The site on this DUF86 domain-containing protein posed a problem of mixed chemistry. Its helices displayed leucines alongside charged side chains, then gave way to a tail rich in proline and aspartate. A minibinder had to cover the nonpolar surface of both helix and loop while accommodating the polar groups around it.

Target sequence: MSSSFPRARFADIIDNAEAIEFYLRGIDRAAFARDRMRKDAVERCLERISEAARRIGPLAAELFPDVDWSAVRGFGNIARHEYERVSADVIWRIATLELPPVTDAARRALSLLPDDPT

Starting binder, 70 residues: MDIEELVKKYFKEAKKAAKELKLSEEEEFILKIEVAVKIAKNEDNAEKYVLEFLAEIKRKVIKENKKENQ

Predicted complex (target, then binder):
């Protein structure tokens, strides 16, 4: 069953996705690949997105079955175990191609869900 | 009607049903979550599926109450 606070968890996805957008503004893949600090920041945001998705649980797929939530829950694994060996290309692809539909779904969730309990 | 207005309309219906059936605040929250799922899955015909769902819940709770009163 889903978290007691699903709106907050979807908001966490949005907040971290927007941070990633800010970190990537105005740079290309080559510049990103050379910027270890920016890469670390993006990876940390992806870890937080994965944790939020895990806490939402099956409700995410019930609301948005076209999003691959199993993949979303895996985004953060890169940061935890193979950080030093992860290709900047993989992180760039997740952040720029795979993440936007997840962010769109999370924004729609805020329109669909009741207020979280107090 | 946009999705936010649709959701607010049927959350009012869910709250009304919860009061009629004397559901707890937690049960009302769960009911609203289920309404949100019905709306998400049936955007073109959300009203039909939401109202049918609420009617089903009312029938189920009324049947449960009759068993307890025997």
């Amino acid at each position: 069953m889903s978290s007691s606070f699903p709106r907050a968890r979807f908001a966490d996805i949005i907040d971290n996705a927007e941070a990633i957008e800010f970190y990537l503004r105005g740079i290309d893949r080559a510049a990103f690949a050379r910027d270890r600090m920016r890469k670390d920041a993006v990876e940390r945001c992806l870890e937080r997105i994965s944790e939020a998705a895990r806490r939402i649980g099956p409700l995410a797929a019930e609301l948005f079955p076209d999003v691959d939530w199993s993949a979303v829950r895996g985004f953060g694994n890169i940061a935890r175990h193979e950080y030093e060996r992860v290709s900047a290309d993989v992180i760039w692809r997740i952040a720029t191609l795979e993440l936007p539909p997840v962010t769109d779904a999370a924004r729609r969730a805020l329109s669909l869900l009741p207020d979280d309990p107090t | 009607m946009d999705i936010e207005e649709l959701v607010k309309k049927y959350f009012k219906e869910a709250k009304k049903a919860a009061k009629e059936l004397k559901l707890s605040e937690e049960e009302e929250f769960i009911l609203k979550i289920e309404v949100a799922v019905k709306i998400a899955k049936n955007e073109d015909n959300a009203e039909k599926y939401v109202l049918e769902f609420l009617a089903e819940i009312k029938r189920k709770v009324i049947k449960e109450n009759k068993k307890e009163n025997q």

The structures and binding changes described here were predicted by computation, and none was observed in an experiment.

At the start, binder helix 1 placed Ile3 and Val7 against target Leu112 and Phe11 against Leu113 and Pro114, while its Glu4 hydrogen-bonded to Ser111. On binder helix 2, Phe29, Lys32 and Ile33 gathered around target Pro114, Val37 and Lys41 met target Glu62, and Ala40 lay against target Leu63 and Leu112. Every substitution was made in the binder, on the best design so far, called the baseline.

## Design 1: Phe11Trp/Ile33Leu

Phe11Trp/Ile33Leu came out far behind in the prediction. Phe11 had covered target Leu113 and Pro114, and Ile33 had spanned target Leu59 and Pro114, but the variant could not be placed reliably. Either the larger ring or the shifted branch point may have spoiled the fit around that shared proline.

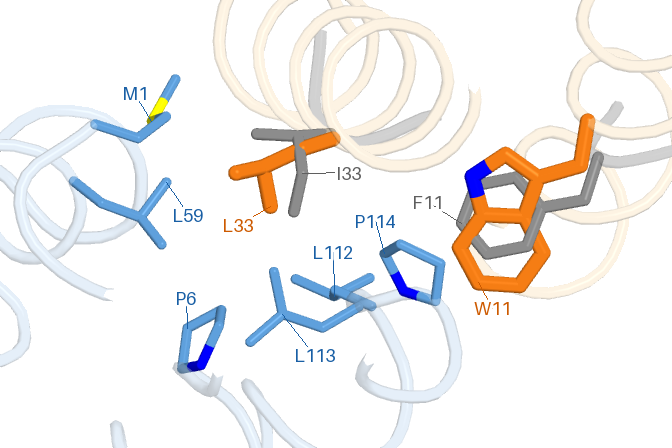
Phe11Trp/Ile33Leu near target Leu59, Leu113 and Pro114, with old side chains in gray, new ones in orange and target residues in blue. The close-ups each come from a single predicted structure, whose polar contacts are dashed; the text counts only contacts that most of the models share.

## Design 2: Ile33Ser/Ala36Arg/Ala40Val

Ile33Ser/Ala36Arg/Ala40Val was expected to reduce affinity sharply, and no dependable binding mode emerged. Serine removed much of the hydrocarbon that had met target Leu59 and Pro114, while arginine and valine added bulk where alanines had faced the target's leucines. Any of the three could have been responsible.

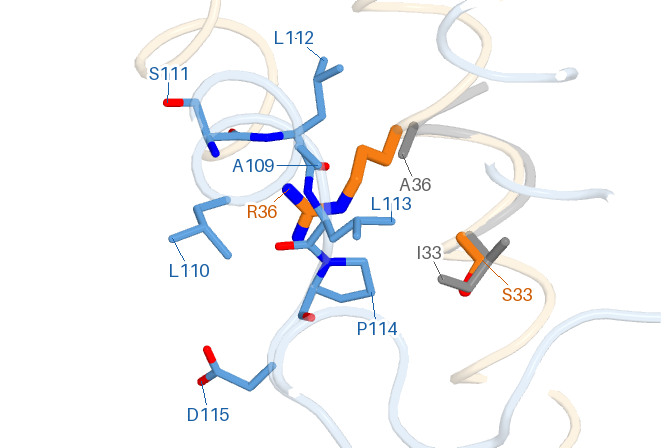
Ile33Ser and Ala36Arg laid onto the baseline pose, with target Leu112, Leu113 and Pro114.

## Design 3: Ala36Trp

Ala36Trp alone produced a large predicted loss. Ala36 had only grazed target Leu63, Leu112 and Leu113, yet with tryptophan there the model found no convincing complex. The light contact probably marked a narrow gap, much too small for an indole ring.

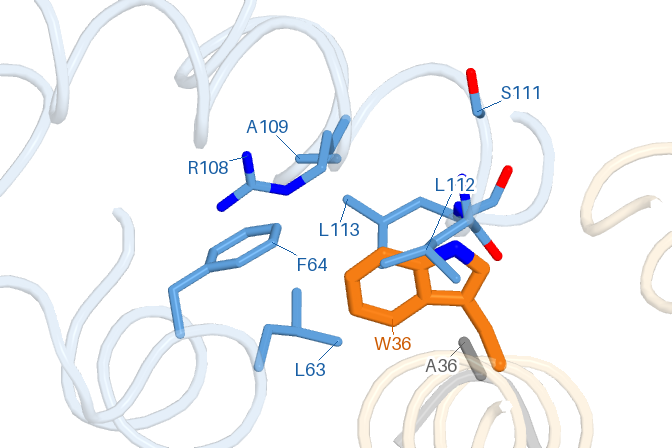
Ala36Trp laid onto the baseline pose among target Leu63, Leu112 and Leu113.

## Design 4: Glu34Arg

Glu34Arg was expected to enhance affinity and became the baseline. Glu34, on helix 2, had made no lasting contact with the target, whereas arginine formed a salt bridge with target Glu62. Reversing the charge plausibly replaced repulsion between two acids with attraction, through a side chain long enough to reach its partner.

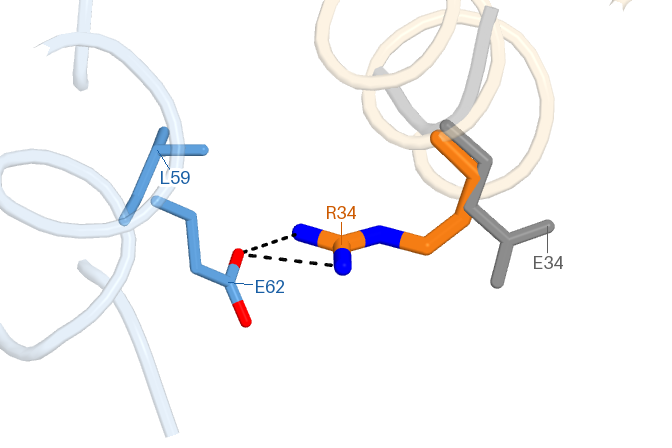
Glu34Arg with target Leu59 and Glu62.

## Design 5: Ile30Gln/Ala40Leu

With Ile30Gln/Ala40Leu, the design was less likely to bind, by the model. Position 30 had no steady partner before or after, and Leu40 met target Leu63 and Leu112 just as alanine had. The extra bulk gained no new partner and may have crowded the helices, although the contacts did not settle the cause.

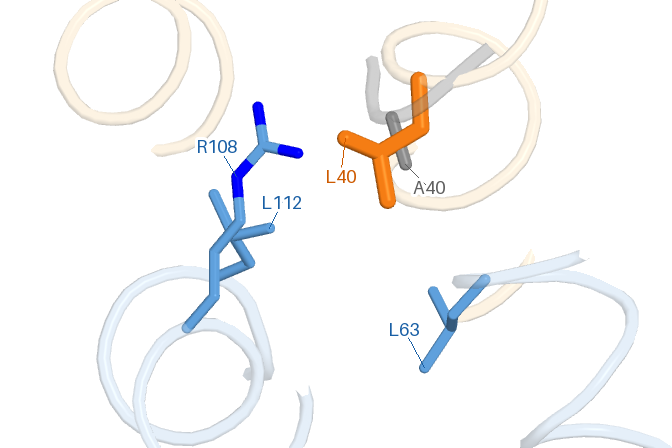
Ala40Leu with target Leu63, Arg108 and Leu112.

## Design 6: Arg34Asp

Arg34Asp was expected to hurt binding severely. The salt bridge to target Glu62 disappeared, and the short, acidic aspartate found no contact to replace it. Both acids tried here had now fared worse than arginine, supporting charge pairing as the reason for its advantage.

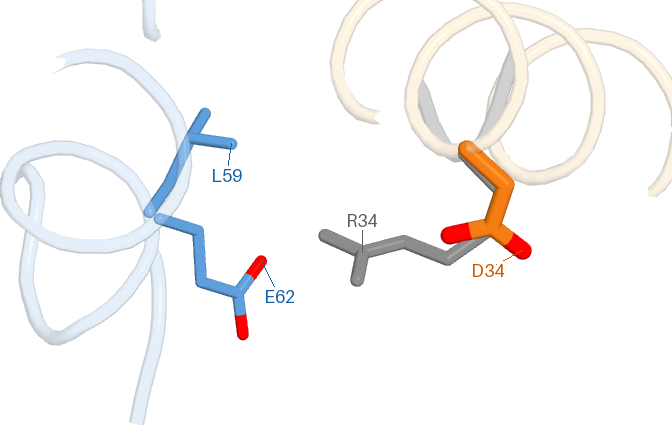
Arg34Asp with target Leu59 and Glu62.

## Design 7: Glu4Arg/Phe11Arg

The prediction put Glu4Arg/Phe11Arg far behind the baseline. Glu4 had by then only brushed target Ser111, and Arg4 held no contact. Arg11 still lay against target Pro114 but exchanged packing on Leu113 for a hydrogen bond to its backbone. That bond may have been poor compensation for the aromatic ring, though the charge reversal at position 4 could also have contributed.

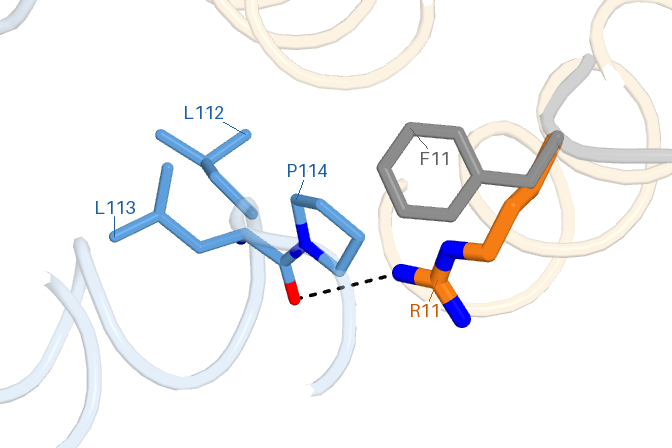
Phe11Arg with target Leu112, Leu113 and Pro114.

## Design 8: Phe11His/Phe29Tyr/Ala40Leu

Phe11His/Phe29Tyr/Ala40Leu made binding much less likely, by the model, and left the binder's placement uncertain. Phe29 had rested against target Pro6, Pro114, Asp116 and Pro117. Both phenylalanines gave way to more polar rings, which may have suited the prolines less well, but the design also carried Ala40Leu, already part of a predicted loss.

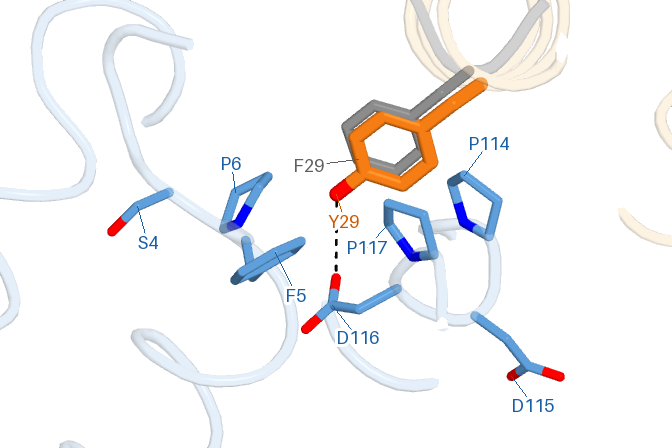
Phe29Tyr with target Pro6, Pro114, Asp116 and Pro117.

## Design 9: Ile33Phe/Ala40Arg

A large predicted loss followed Ile33Phe/Ala40Arg. Ile33 had fitted against target Leu59 and Pro114, and Ala40 against target Leu63 and Leu112; no trustworthy arrangement replaced those contacts. A rigid ring and a long, charged side chain may have been more than these nonpolar spaces could hold.

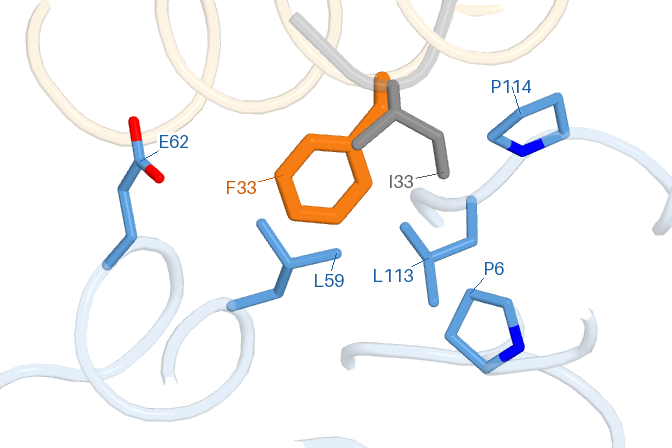
Ile33Phe with target Pro6, Leu59 and Pro114.

## Design 10: Ile33Tyr/Arg34Val/Lys41Val

Ile33Tyr/Arg34Val/Lys41Val was expected to reduce affinity greatly, and the complex was poorly defined. The valines removed positive charge near target Glu62, which Arg34 had paired with and Lys41 had lightly touched. Tyrosine also put a bulky ring where isoleucine had met target Leu59 and Pro114, so lost attraction and crowding were both plausible causes.

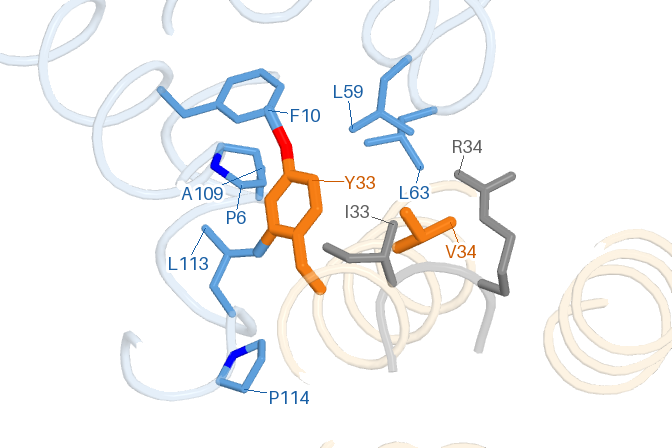
Ile33Tyr and Arg34Val with target Leu59, Leu63 and Pro114.

## Design 11: Ala36Ser/Tyr49Asp

Ala36Ser/Tyr49Asp came out ahead in the prediction, and both substitutions joined Arg34 in the baseline. Ala36 had rested on target Leu112; serine hydrogen-bonded to that residue's backbone and packed against Leu113. Its hydroxyl seemed small enough to satisfy a backbone group in a tight space. Position 49, on helix 3, had no stable target contact in either form, making serine the likelier contributor, although it was not tested alone.

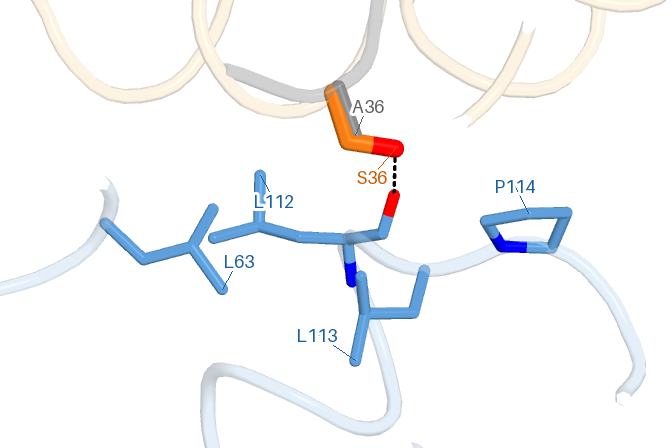
Ala36Ser with target Leu63, Leu112 and Leu113.

## Design 12: Phe11Pro/Phe29Leu/Lys32Glu

By the model, Phe11Pro/Phe29Leu/Lys32Glu was far less likely to bind. All three original residues had touched target Pro114, and without them the binder had no reliable position. The design gave up aromatic faces of the kind that pack well on proline, and its own new proline may also have distorted helix 1.

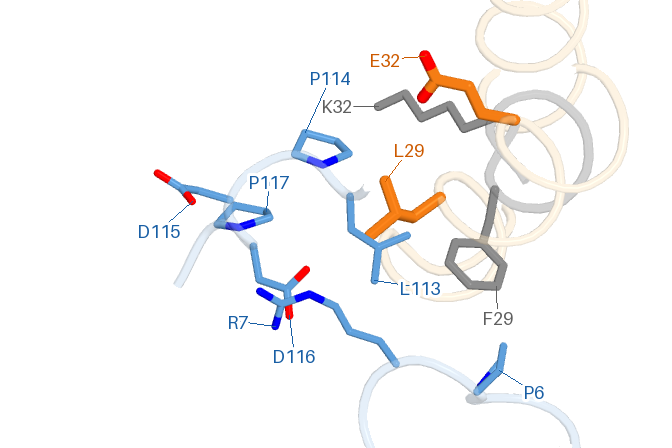
Phe29Leu and Lys32Glu with target Pro6, Pro114, Asp116 and Pro117.

## Design 13: Phe29Val/Lys32Asn/Arg34Val

Phe29Val/Lys32Asn/Arg34Val fell far behind in the prediction and yielded no credible complex. Each substitution shortened a contacting side chain: Phe29 and Lys32 had reached the target's tail around Pro114, and Arg34 had reached target Glu62. Lost packing, the lost salt bridge or both could have explained the result.

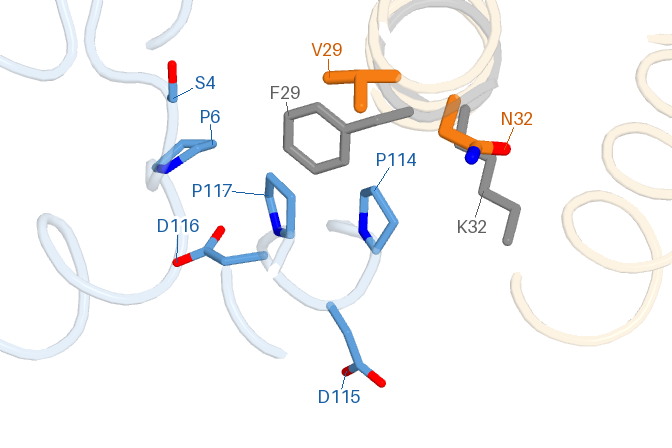
Phe29Val and Lys32Asn laid onto the baseline pose, with target Pro6, Pro114 and Pro117.

## Design 14: Phe11Trp/Ser36Trp

Phe11Trp/Ser36Trp was expected to hurt a great deal, and its binding geometry remained unresolved. It removed the serine hydroxyl that had bonded to the backbone of target Leu112 and enlarged the ring that had covered target Leu113 and Pro114. Given design 3, crowding at position 36 may have been enough, so the effect of Trp11 itself stayed unknown.

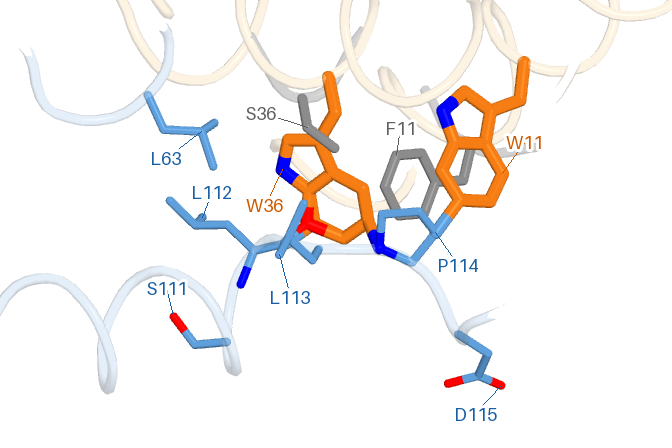
Phe11Trp/Ser36Trp with target Leu63, Leu112, Leu113 and Pro114.

## Design 15: Phe11Ile/Arg34Lys

Phe11Ile/Arg34Lys brought a predicted loss. Ile11 kept target Pro114 but lost Leu113, and Lys34 did not maintain the salt bridge to target Glu62. Binder Ala40 also lost contact with target Leu63. Preserving hydrophobicity and charge was apparently insufficient, perhaps because the broad phenyl ring and the longer, forked arginine reached partners that their replacements could not.

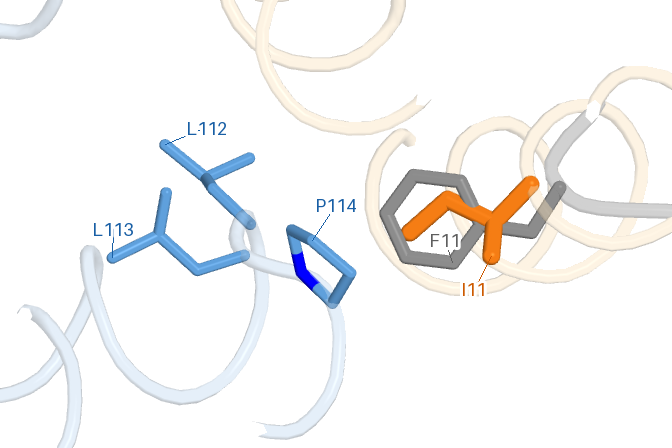
Phe11Ile with target Leu112, Leu113 and Pro114.

## Design 16: Val7Trp/Ala40Leu

Val7Trp/Ala40Leu was expected to reduce affinity steeply. In the baseline, Val7 had touched target Leu112 and Ala40 target Leu63; with both enlarged, the model could not seat the binder with confidence. The added volume may have held the binder's helices away from those leucines.

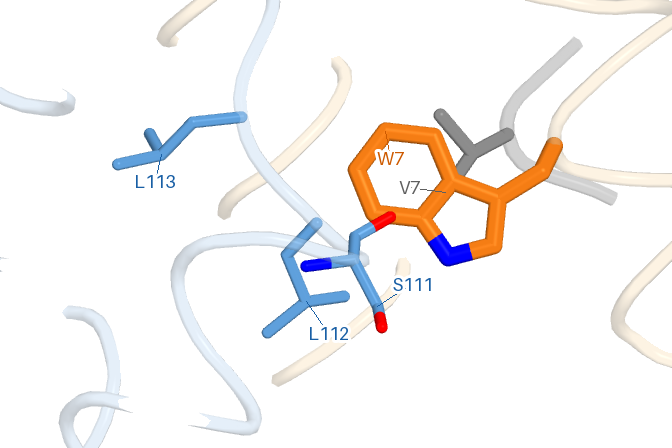
Val7Trp laid onto the baseline pose, with target Ser111, Leu112 and Leu113.

## Design 17: Tyr10His/Ile30Gln/Ile57Val

Tyr10His/Ile30Gln/Ile57Val was expected to help, and all three substitutions were kept. None of these positions, on helices 1, 2 and 3 respectively, engaged the target consistently before or after, so the contacts did not explain the predicted gain. The presence of Ile30Gln here suggested, without proving it, that Ala40Leu had been the liability in design 5.

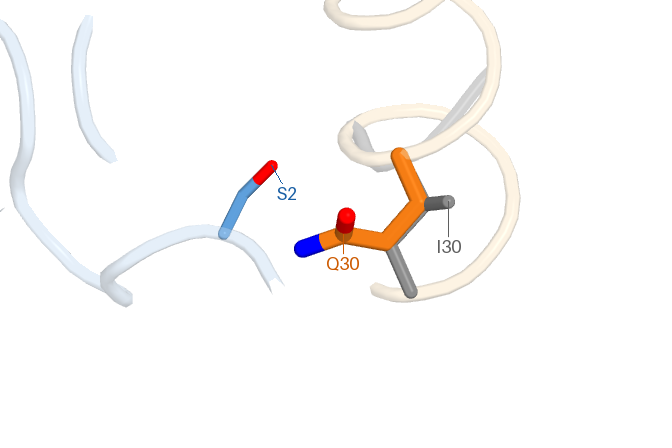
Ile30Gln with target Ser2.

## The final design and what the target favored

Design 17 was the best overall and came out far ahead of the starting binder in the prediction. It carried Tyr10His/Ile30Gln/Glu34Arg/Ala36Ser/Tyr49Asp/Ile57Val.

Final sequence: MDIEELVKKHFKEAKKAAKELKLSEEEEFQLKIRVSVKIAKNEDNAEKDVLEFLAEVKRKVIKENKKENQ

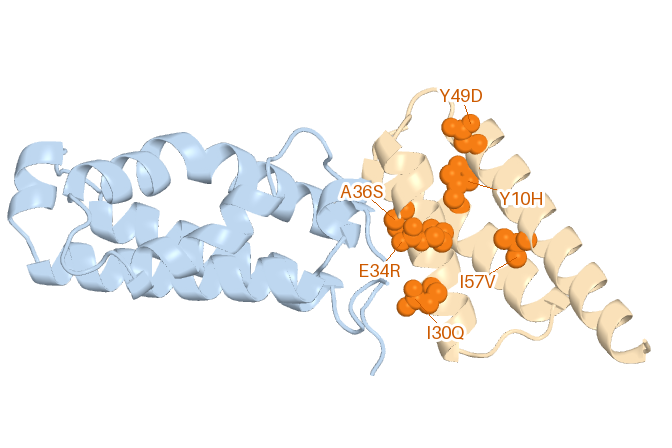
The whole final complex, with the target in pale blue, the binder in pale orange and side chains that differ from the start as orange spheres.

The final interface was modelled with confidence and retained most of the original nonpolar contacts. Binder Glu4 and Lys41 no longer figured in it, while the unchanged Glu43, in a binder loop, formed a salt bridge with target Arg108.

The predictions favored a close nonpolar fit around target Pro114, supplied by phenylalanine at binder positions 11 and 29, the long side chain of Lys32, and isoleucine at 33. Against the target's helical leucines they favored keeping the aliphatic Ile3, Val7, Val37 and Ala40. These positions were changed only in combination or not at all, so their individual requirements remained inferences. The favored polar groups each had a specific partner: arginine at 34 for target Glu62, the best-supported gain, and serine at 36 for the backbone of target Leu112.

The clearest things to avoid, by the model, were a bulky residue at 36 and an acid at 34. Every design that enlarged Val7 or Ala40, or replaced Phe11, Phe29, Lys32 or Ile33, also came out behind. Overall, the predictions favored preserving the hydrophobic core of the interface and adding polar contacts that fitted the available space.